# Fitting an antibody to the arginines and apolar patches of a UPF0235 protein

This site asks a binder to satisfy two kinds of chemistry at once. Exposed arginines call for polar partners, while nearby prolines, glycines and a short helical face offer mostly backbone and apolar surface. An antibody has to cover the apolar parts without burying an unpaired charge.

The target is UPF0235 protein SAMN06264365_102498, from Actinomycetota: MARREVPSGVSVPVRVRPGAGRTRVGGRYAGPRGPALIVAVGAPAVDGKATEAVRRALADALGVRPAEVALRIGATSRDKVFTVDAPAADLEPILARLLGA

The starting binder is an antibody Fv: VH: EVQLVQSGAEVKKPGESLKISCKGSGYTSIFIMIGWVRQMPGKGLEWMGMIFLFFSDKYYSEKFKVQVTISADKSISTAYLQWSSLKASDTAMYYCARNVNYSDTGLEYWGQGTLVTVSS VL: DIVMTQTPLSLSVTPGQPASISCRSSQSDSDDDDDNFLHWYLQKPGQSPQLLIYEESYRASGVPDRFSGSGSGTDFTLKISRVEAEDVGVYYCMQEHGLSFTFGQGTKVEIK

Predicted complex (target, then binder):
């Protein structure tokens, strides 16, 4: 099964805070998969609603379309990894700022 | 192109300290992790631990967490593996390895290895 | 902690014949496969390890299609459809669980 060699997108570890009063993207959480970007959303952690809210919030914060952001790992977890289909050179400065690096 | 270049072979005596290095080049990401792998003579590979180069967050296997110190200097894209007091049983080949992207492809890039010989 | 068991530990193969290496994880009650990945590495004589297969079944860049990986849960297999002289070395599985990495003990592959 030979499909691809090296992924072109950027994997972004995320720590979700559902049920927040305000959507916020920023801060670093020492998560089980390494440094994770904190994403707070108003959506409850029910039936994938928080995941969709996080996907959209992440896309907005990174300046990409929601279609370019996909959940890779953590469908039922607050510790998620999203793949962002955009050049690493475009994303990394934004991520560094959001993570406080 | 991604490359990992390790420091040269070391010949040491028991009780001496040692710090070996792994310098990365090529594409860099804030999510780069550098891991360390030990291979004792004639034996298999053993995971020792890792560091996220730009955040300095480090994670050790239980076996090695009191035996070595992992550190980094992000300004020169370099990770370090360090012993405060070497033992003869530390004689081994030490590899560094890294991911391309946080968790996509395993340990795709490997250094050439640093042979550490500890003998009386 | 996780123990990765490879079988066989040594394999002597006639050129052109198939080879199969098994890897079993002691972590039999994993709650979620999201956080577990199995990779295969080859260490040729005198060389650094190289990635062959990542995430159970995807070939790394430049790896010939005679190499294939399969399996899930606790049982994984690497297959070489036609062993060639350049395939000699020691094969390792490695389980990635979050930031914990565990190698199998290795399978030495030789040509008869």
């Amino acid at each position: 099964m030979a499909r691809r060699e090296v992924p072109s997108g950027v994997s972004v570890p995320v720590r979700v805070r559902p049920g927040a009063g305000r959507t916020r993207v920023g801060g670093r959480y020492a998560g089980p998969r390494g440094p994770a970007l904190i994403v707070a959303v108003g959506a409850p952690a029910v039936d994938g609603k928080a995941t969709e809210a996080v996907r959209r919030a992440l896309a907005d914060a990174l300046g990409v379309r929601p279609a370019e952001v996909a959940l890779r790992i953590g469908a039922t977890s607050r510790d998620k990894v999203f793949t962002v289909d955009a050049p690493a050179a475009d994303l990394e400065p934004i991520l560094a700022r959001l993570l406080g690096a | 192109e991604v490359q990992l270049v390790q420091s040269g072979a070391e010949v040491k005596k028991p009780g001496e300290s040692l710090k070996i290095s792994c310098k990365g080049s090529g594409y860099t990401s804030i999510f780069i992790m550098i891991g360390w792998v030990r291979q004792m003579p004639g034996k298999g590979l053993e995971w020792m631990g890792m560091i996220f180069l730009f955040f300095s967050d480090k994670y050790y296997s239980e076996k090695f967490k009191v035996q070595v110190t992992i550190s980094a200097d992000k300004s020169i894209s370099t990770a370090y593996l360090q012993w405060s007091s070497l033992k003869a049983s530390d004689t081994a080949m030490y590899y560094c390895a890294r991911n391309v992207n946080y968790s996509d492809t395993g340990l795709e890039y490997w250094g050439q290895g640093t042979l550490v010989t500890v003998s009386s | 902690d996780i123990v990765m068991t490879q079988t066989p530990l040594s394999l002597s193969v006639t050129p052109g014949q198939p080879a199969s290496i098994s890897c079993r994880s002691s972590q039999s009650d994993s709650d979620d496969d999201d956080d577990n990945f199995l990779h295969w590495y080859l260490q040729k004589p005198g060389q650094s390890p190289q990635l062959l297969i990542y995430e159970e079944s995807y070939r790394a860049s430049g790896v010939p299609d005679r190499f294939s990986g399969s399996g899930s849960g606790t049982d994984f297999t690497l297959k070489i459809s036609r062993v060639e002289a350049e395939d000699v070395g020691v094969y390792y599985c490695m389980q990635e669980h979050g930031l914990s990495f565990t190698f199998g003990q290795g399978t030495k592959v030789e040509i008869k």

All structures and binding effects here are computed, not measured. HC and LC mark the antibody's heavy and light chains, each numbered sequentially. Every mutant is built on and compared with the parent, the best design so far.

## 1. HC Phe55Tyr/Tyr59His and LC Ser61Val

These edits are likely a wash, so the parent stays. HC Tyr55 keeps the phenylalanine's packing against target Arg28 and Pro35 but loses Leu99 and Ala101, and HC His59 finds no stable partner. In a shifted pose, LC Val61 reaches target Ala2 and Arg3, with a main-chain hydrogen bond to the latter. Gains may offset losses.

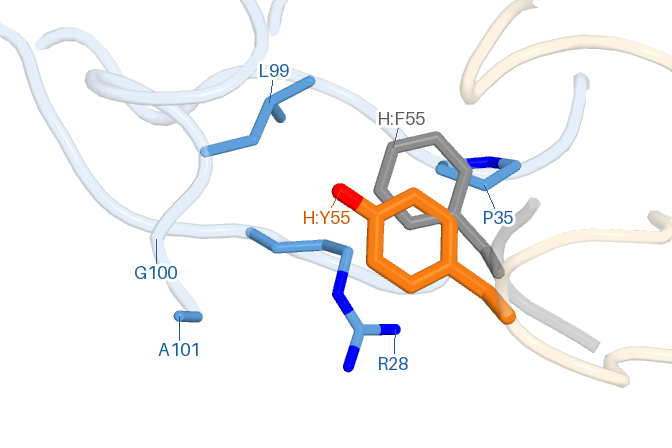
HC Phe55Tyr, with the old side chain gray, the new one orange, and target residues, including Arg28, Pro35 and Leu99, blue. The close-ups each come from a single predicted structure, whose polar contacts are dashed; the discussion ignores those that don't recur across predictions.

## 2. HC Ile30Arg/Phe31Met

This mutant is predicted to be as good a binder as the parent, which is kept. HC Arg30 gives up the isoleucine's backbone hydrogen bond to target Glu92 and its packing against Leu95 and Ala96. As the antibody shifts, HC residue 31 leaves target Pro13 and Leu99 and takes over those three helix residues, perhaps covering for its neighbour.

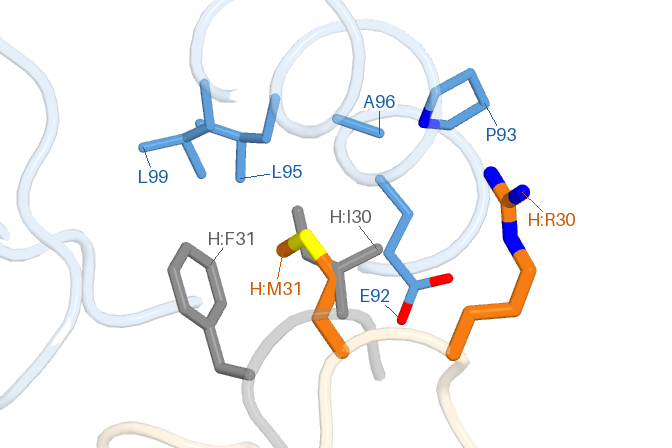
HC Ile30Arg/Phe31Met by target Glu92, Leu95 and Ala96, with the old binder superimposed on the new pose.

## 3. HC Phe52Thr

Given this edit, the antibody will likely bind no differently, and the parent stands. The smaller threonine still meets target Pro35 but loses Gly34. The pose adjusts, letting LC Tyr58 lie against target Glu5 and hydrogen-bond to its backbone. The ring at HC 52 seems dispensable in this setting.

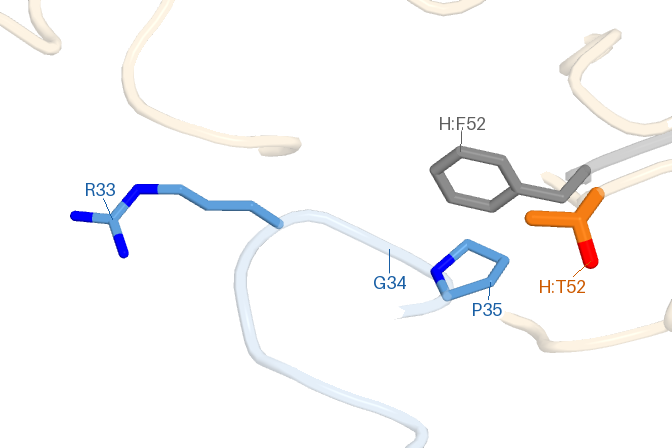
HC Phe52Thr beside target Arg33, Gly34 and Pro35.

## 4. HC Thr105Tyr and LC Leu99Tyr

When these tyrosines enter the parent, predicted binding declines, and both are dropped. In the parent, HC Thr105 has no stable target contact, while LC Leu99 rests on the target's Pro32–Gly34 loop. The mutant cannot be placed reliably. Crowding is plausible, but no contacts show which ring is responsible.

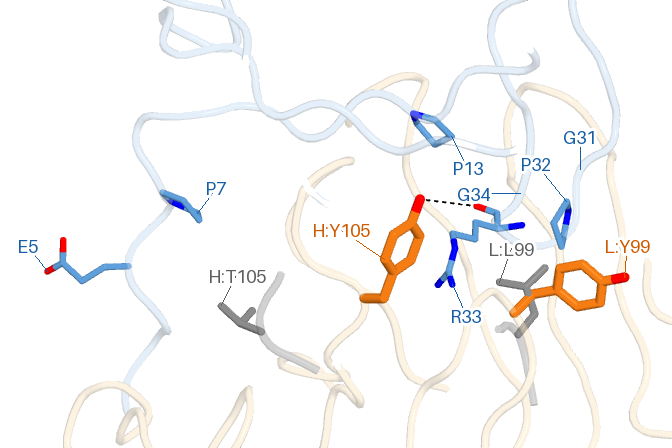
HC Thr105Tyr and LC Leu99Tyr with target Glu5, Pro7, Pro13 and Gly31–Gly34.

## 5. HC Thr28Gln/Phe31Lys

This pair is likely neutral and is not retained. HC residue 28 only grazes target Glu92 either way. HC Lys31 trades aromatic packing on target Pro13 and Leu99 for a hydrogen bond to the Ser11 backbone. The shifted pose breaks the salt bridge from LC Glu55 to target Arg72, but new hydrogen bonds, including HC Tyr102 to target Glu92, may compensate.

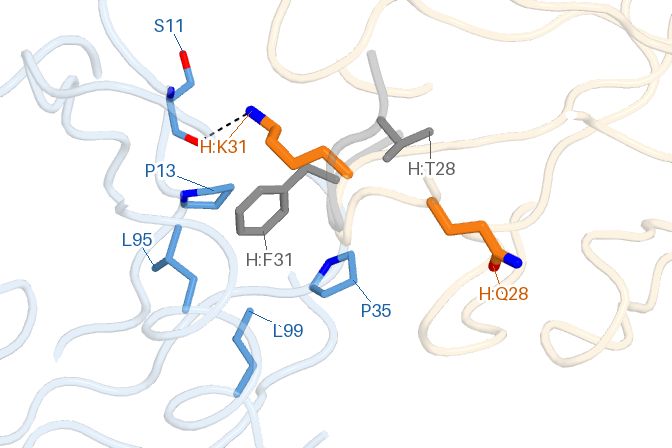
HC Thr28Gln/Phe31Lys with target Ser11, Pro13 and Leu99.

## 6. HC Ser103Gly and LC Leu99Val

This mutant is a better predicted binder and becomes the parent. HC Ser103 has no stable partner, whereas the glycine's backbone hydrogen-bonds to target Arg72, perhaps because the loop bends more freely. LC Val99 loses target Gly34, keeps Pro32 and Arg33, and adds a main-chain hydrogen bond with Pro32. Either new bond could contribute.

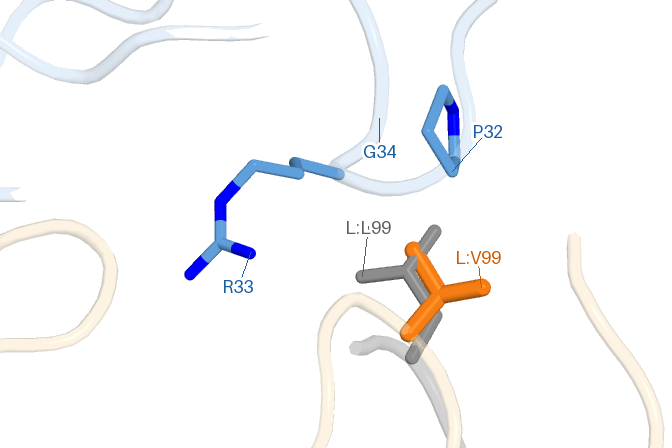
LC Leu99Val against target Pro32, Arg33 and Gly34.

## 7. HC Tyr27Phe and LC Val99Leu

With these edits the antibody will likely bind much as before, so neither is kept. HC residue 27 loses only glancing contacts with target Ala88 and Glu92. LC Leu99 touches target Arg33 but gives up Pro32, hydrogen bond included, suggesting that this bond alone does not explain the previous gain.

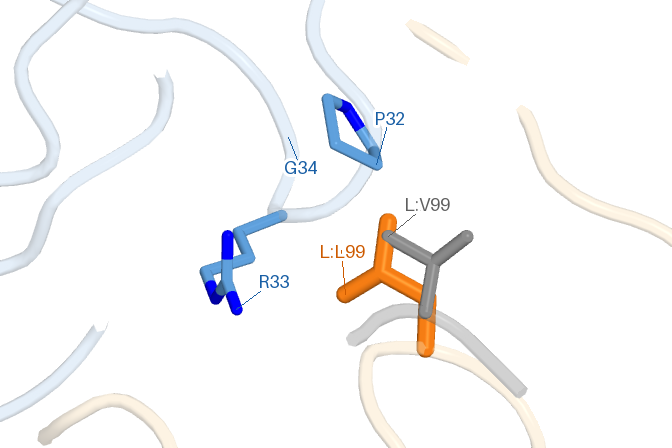
LC Val99Leu beside target Pro32, Arg33 and Gly34.

## 8. HC Phe52Tyr and LC Tyr58Asn

When this pair is introduced, modelled binding holds steady and the parent remains. Despite a shift in pose, HC Tyr52 covers target Gly34 and Pro35 as phenylalanine does, with no evident use for its hydroxyl. LC Asn58 loses the tyrosine's contact with target Arg4, apparently at little cost.

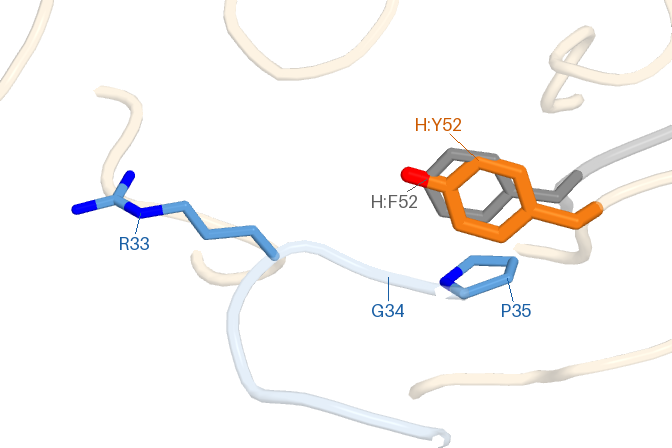
HC Phe52Tyr against target Arg33, Gly34 and Pro35.

## 9. HC Tyr59Val and LC Asp35Tyr

These edits are likely an even trade and are set aside. HC Val59 no longer reaches target Gly34. LC Tyr35 exchanges a salt bridge to target Arg33 for packing across Pro32, Arg33, Ile73 and Asp79, plus a hydrogen bond to the Asp79 backbone. Broad aromatic contact may substitute for the charge pair.

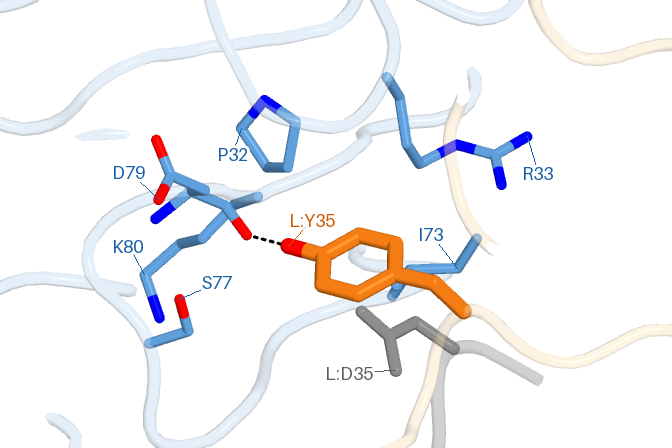
LC Asp35Tyr among target Pro32, Arg33, Ile73 and Asp79.

## 10. HC Phe31Thr/Phe52Ile

This mutant is predicted to bind worse than the parent and is discarded. HC Thr31 meets target Ala96 instead of Pro13 and Leu99, and HC Ile52 keeps target Pro35 but not Gly34. The pose moves, and both backbone hydrogen bonds from mutant 6 disappear. Each ring has been replaced before without penalty, so the cost may lie in losing both, or in these particular β-branched replacements.

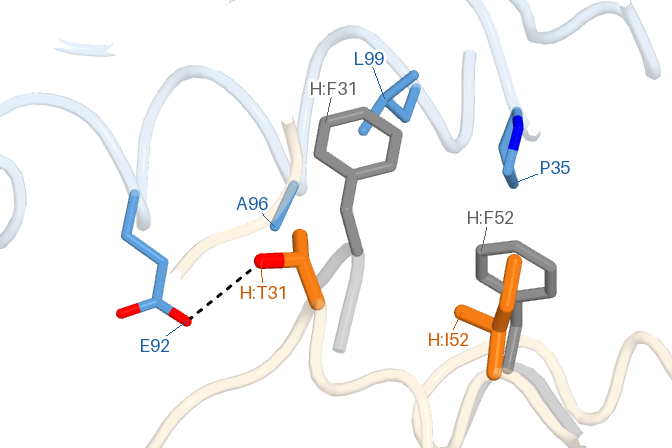
HC Phe31Thr/Phe52Ile by target Pro35, Ala96 and Leu99, with the old binder overlaid on the new pose.

## 11. HC Phe54Tyr/Asp104Asn and LC Tyr58Asn

Given these edits, the antibody will likely bind about equally well, and the parent is unchanged. Either ring at HC 54 meets target Ala101, and LC Asn58 again loses target Arg4. Neutral HC Asn104 forfeits the salt bridge to target Arg72 and the hydrogen bond to Ser11. The pose shifts, but the contacts do not explain why these losses are tolerated.

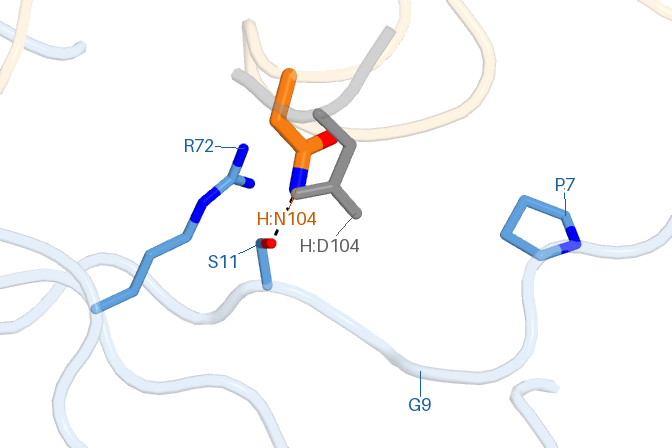
HC Asp104Asn near target Pro7, Ser11 and Arg72.

## 12. HC Gly103Ser

When serine is restored, computed binding stays level, and the parent keeps its glycine. The backbone hydrogen bond to target Arg72 gives way to a faint contact with Ser11. Read with mutant 7, this hints that either edit of mutant 6 may suffice without the other.

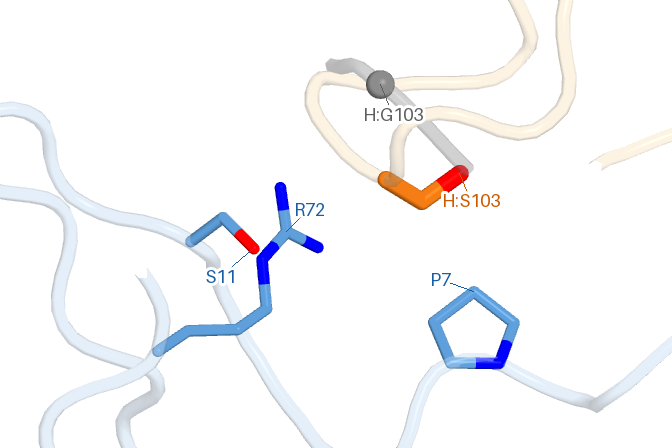
HC Gly103Ser near target Pro7, Ser11 and Arg72, with the old binder superimposed on the new pose.

## 13. HC Asp57Glu and LC Ser100Pro

This pair is likely an improvement and is carried forward. The longer HC Glu57 keeps the salt bridge to target Arg28 and also lies against that residue. LC residue 100 has no stable target contact either way, though proline could stiffen its loop. In the new pose, HC Phe31 gains target Glu92 and Ala96, HC Ile30 leaves Leu95 and Ala96, and HC Gly103 loses its bond to Arg72. Neither edit can be credited alone.

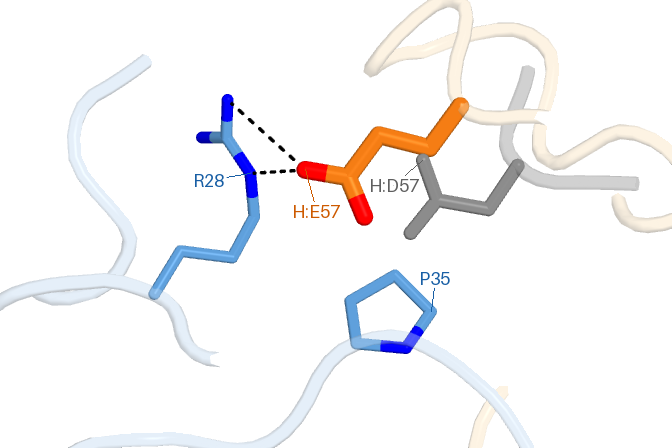
HC Asp57Glu beside target Arg28 and Pro35.

## 14. LC Val99Leu

This mutant is predicted to bind better than the parent and replaces it. Leucine keeps the main-chain hydrogen bond with target Pro32 and adds packing there. Elsewhere, HC Met33 gains target Pro35 and LC Asp35 bonds to the target's Gly74 backbone, while HC Phe52 and Phe54 lose target Gly34 and Ala101, respectively. The same edit is part of neutral mutant 7, so its value probably depends on context, possibly the adjacent LC Pro100.

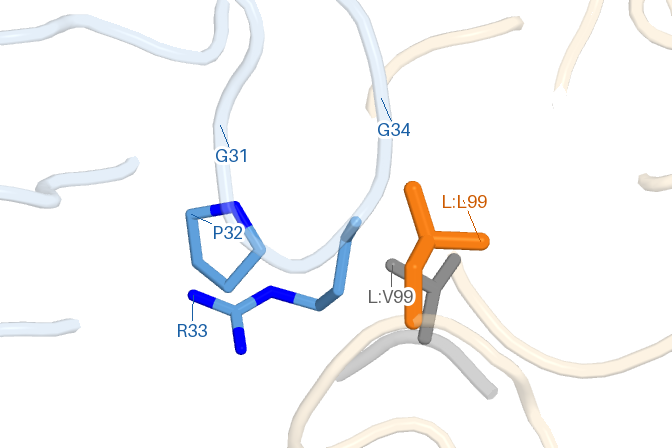
LC Val99Leu against target Gly31–Gly34.

## 15. HC Gly103Asp and LC Phe37Tyr

With this pair the antibody will likely bind far worse, so the parent stays. LC Tyr37 preserves the ring's packing against target Arg33 and Ile73. HC Gly103 skims target Ser11, Pro13 and Val81, whereas the aspartate brushes Arg33 and Arg72 without forming a salt bridge. The pose shifts, pulling HC Phe31 off target Glu92, Leu95 and Ala96, although HC Asp104 pairs with Arg72. A poorly accommodated carboxylate at HC 103 may be the cause.

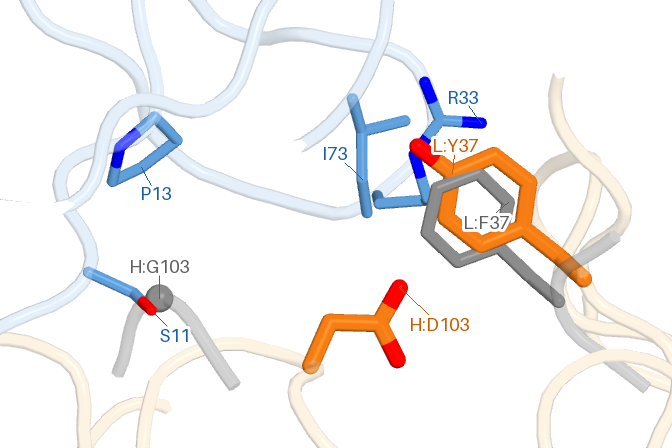
HC Gly103Asp and LC Phe37Tyr with target Ser11, Pro13, Arg33 and Ile73.

## 16. HC Ile30Val/Glu57Asp and LC Phe37Tyr

When these edits enter the parent, predicted binding improves, and all three are kept. HC Val30 loses the isoleucine's packing and backbone hydrogen bond with target Glu92. HC Asp57 retains only the salt bridge to target Arg28, and LC Tyr37 meets target Arg33 and Ile73 as phenylalanine does. These contacts do not explain the gain. The tyrosine's acceptance here does point to HC Asp103 as the likelier problem in mutant 15.

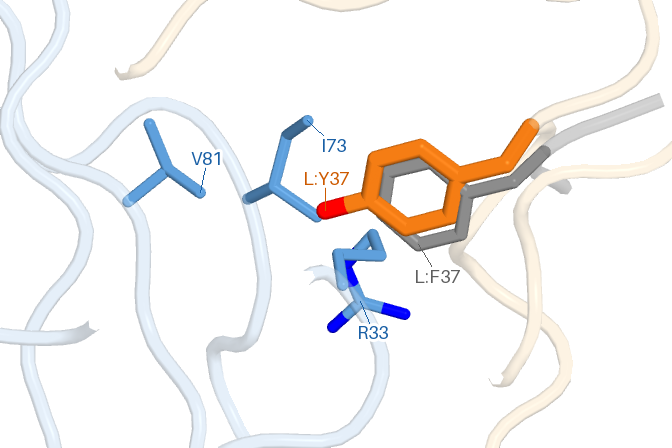
LC Phe37Tyr with target Arg33, Ile73 and Val81.

## What this target wants

Mutant 16 is the best design overall, with a confidently modelled interface and far better predicted binding than the start. Its net edits are HC Ile30Val/Ser103Gly and LC Phe37Tyr/Ser100Pro.

Its sequence is: VH: EVQLVQSGAEVKKPGESLKISCKGSGYTSVFIMIGWVRQMPGKGLEWMGMIFLFFSDKYYSEKFKVQVTISADKSISTAYLQWSSLKASDTAMYYCARNVNYGDTGLEYWGQGTLVTVSS VL: DIVMTQTPLSLSVTPGQPASISCRSSQSDSDDDDDNYLHWYLQKPGQSPQLLIYEESYRASGVPDRFSGSGSGTDFTLKISRVEAEDVGVYYCMQEHGLPFTFGQGTKVEIK

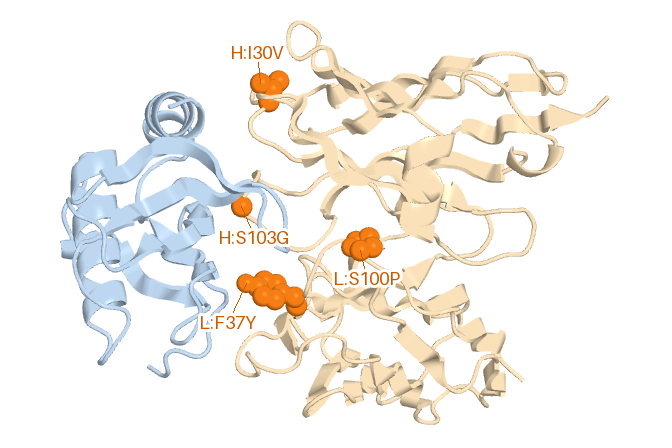
The final complex, with the target pale blue, the binder pale orange, and side chains that differ from the start as orange spheres.

The predictions favor aromatic cover for the apolar surfaces: HC Phe31, Phe54 and Phe55 on the target helix around Ala96, and HC Phe52, Tyr59 and Tyr102 around target Pro35. Acids at HC 57 and LC 55 pair with target Arg28 and Arg72, while HC Ser29 and Asn101 hydrogen-bond to target Glu92. Target Arg33 is met by the rings of LC Tyr37 and Phe101, and target Pro32 by an aliphatic residue at LC 99, preferably leucine when proline follows it.

Several individual rings and salt bridges appear replaceable, often as the pose adjusts. The predictions favor keeping HC 103 small and neutral, and above all avoiding aspartate there. They also argue against β-branched residues at both HC 31 and 52, and against tyrosines at both HC 105 and LC 99, though each of these cautions rests on edits made in combination.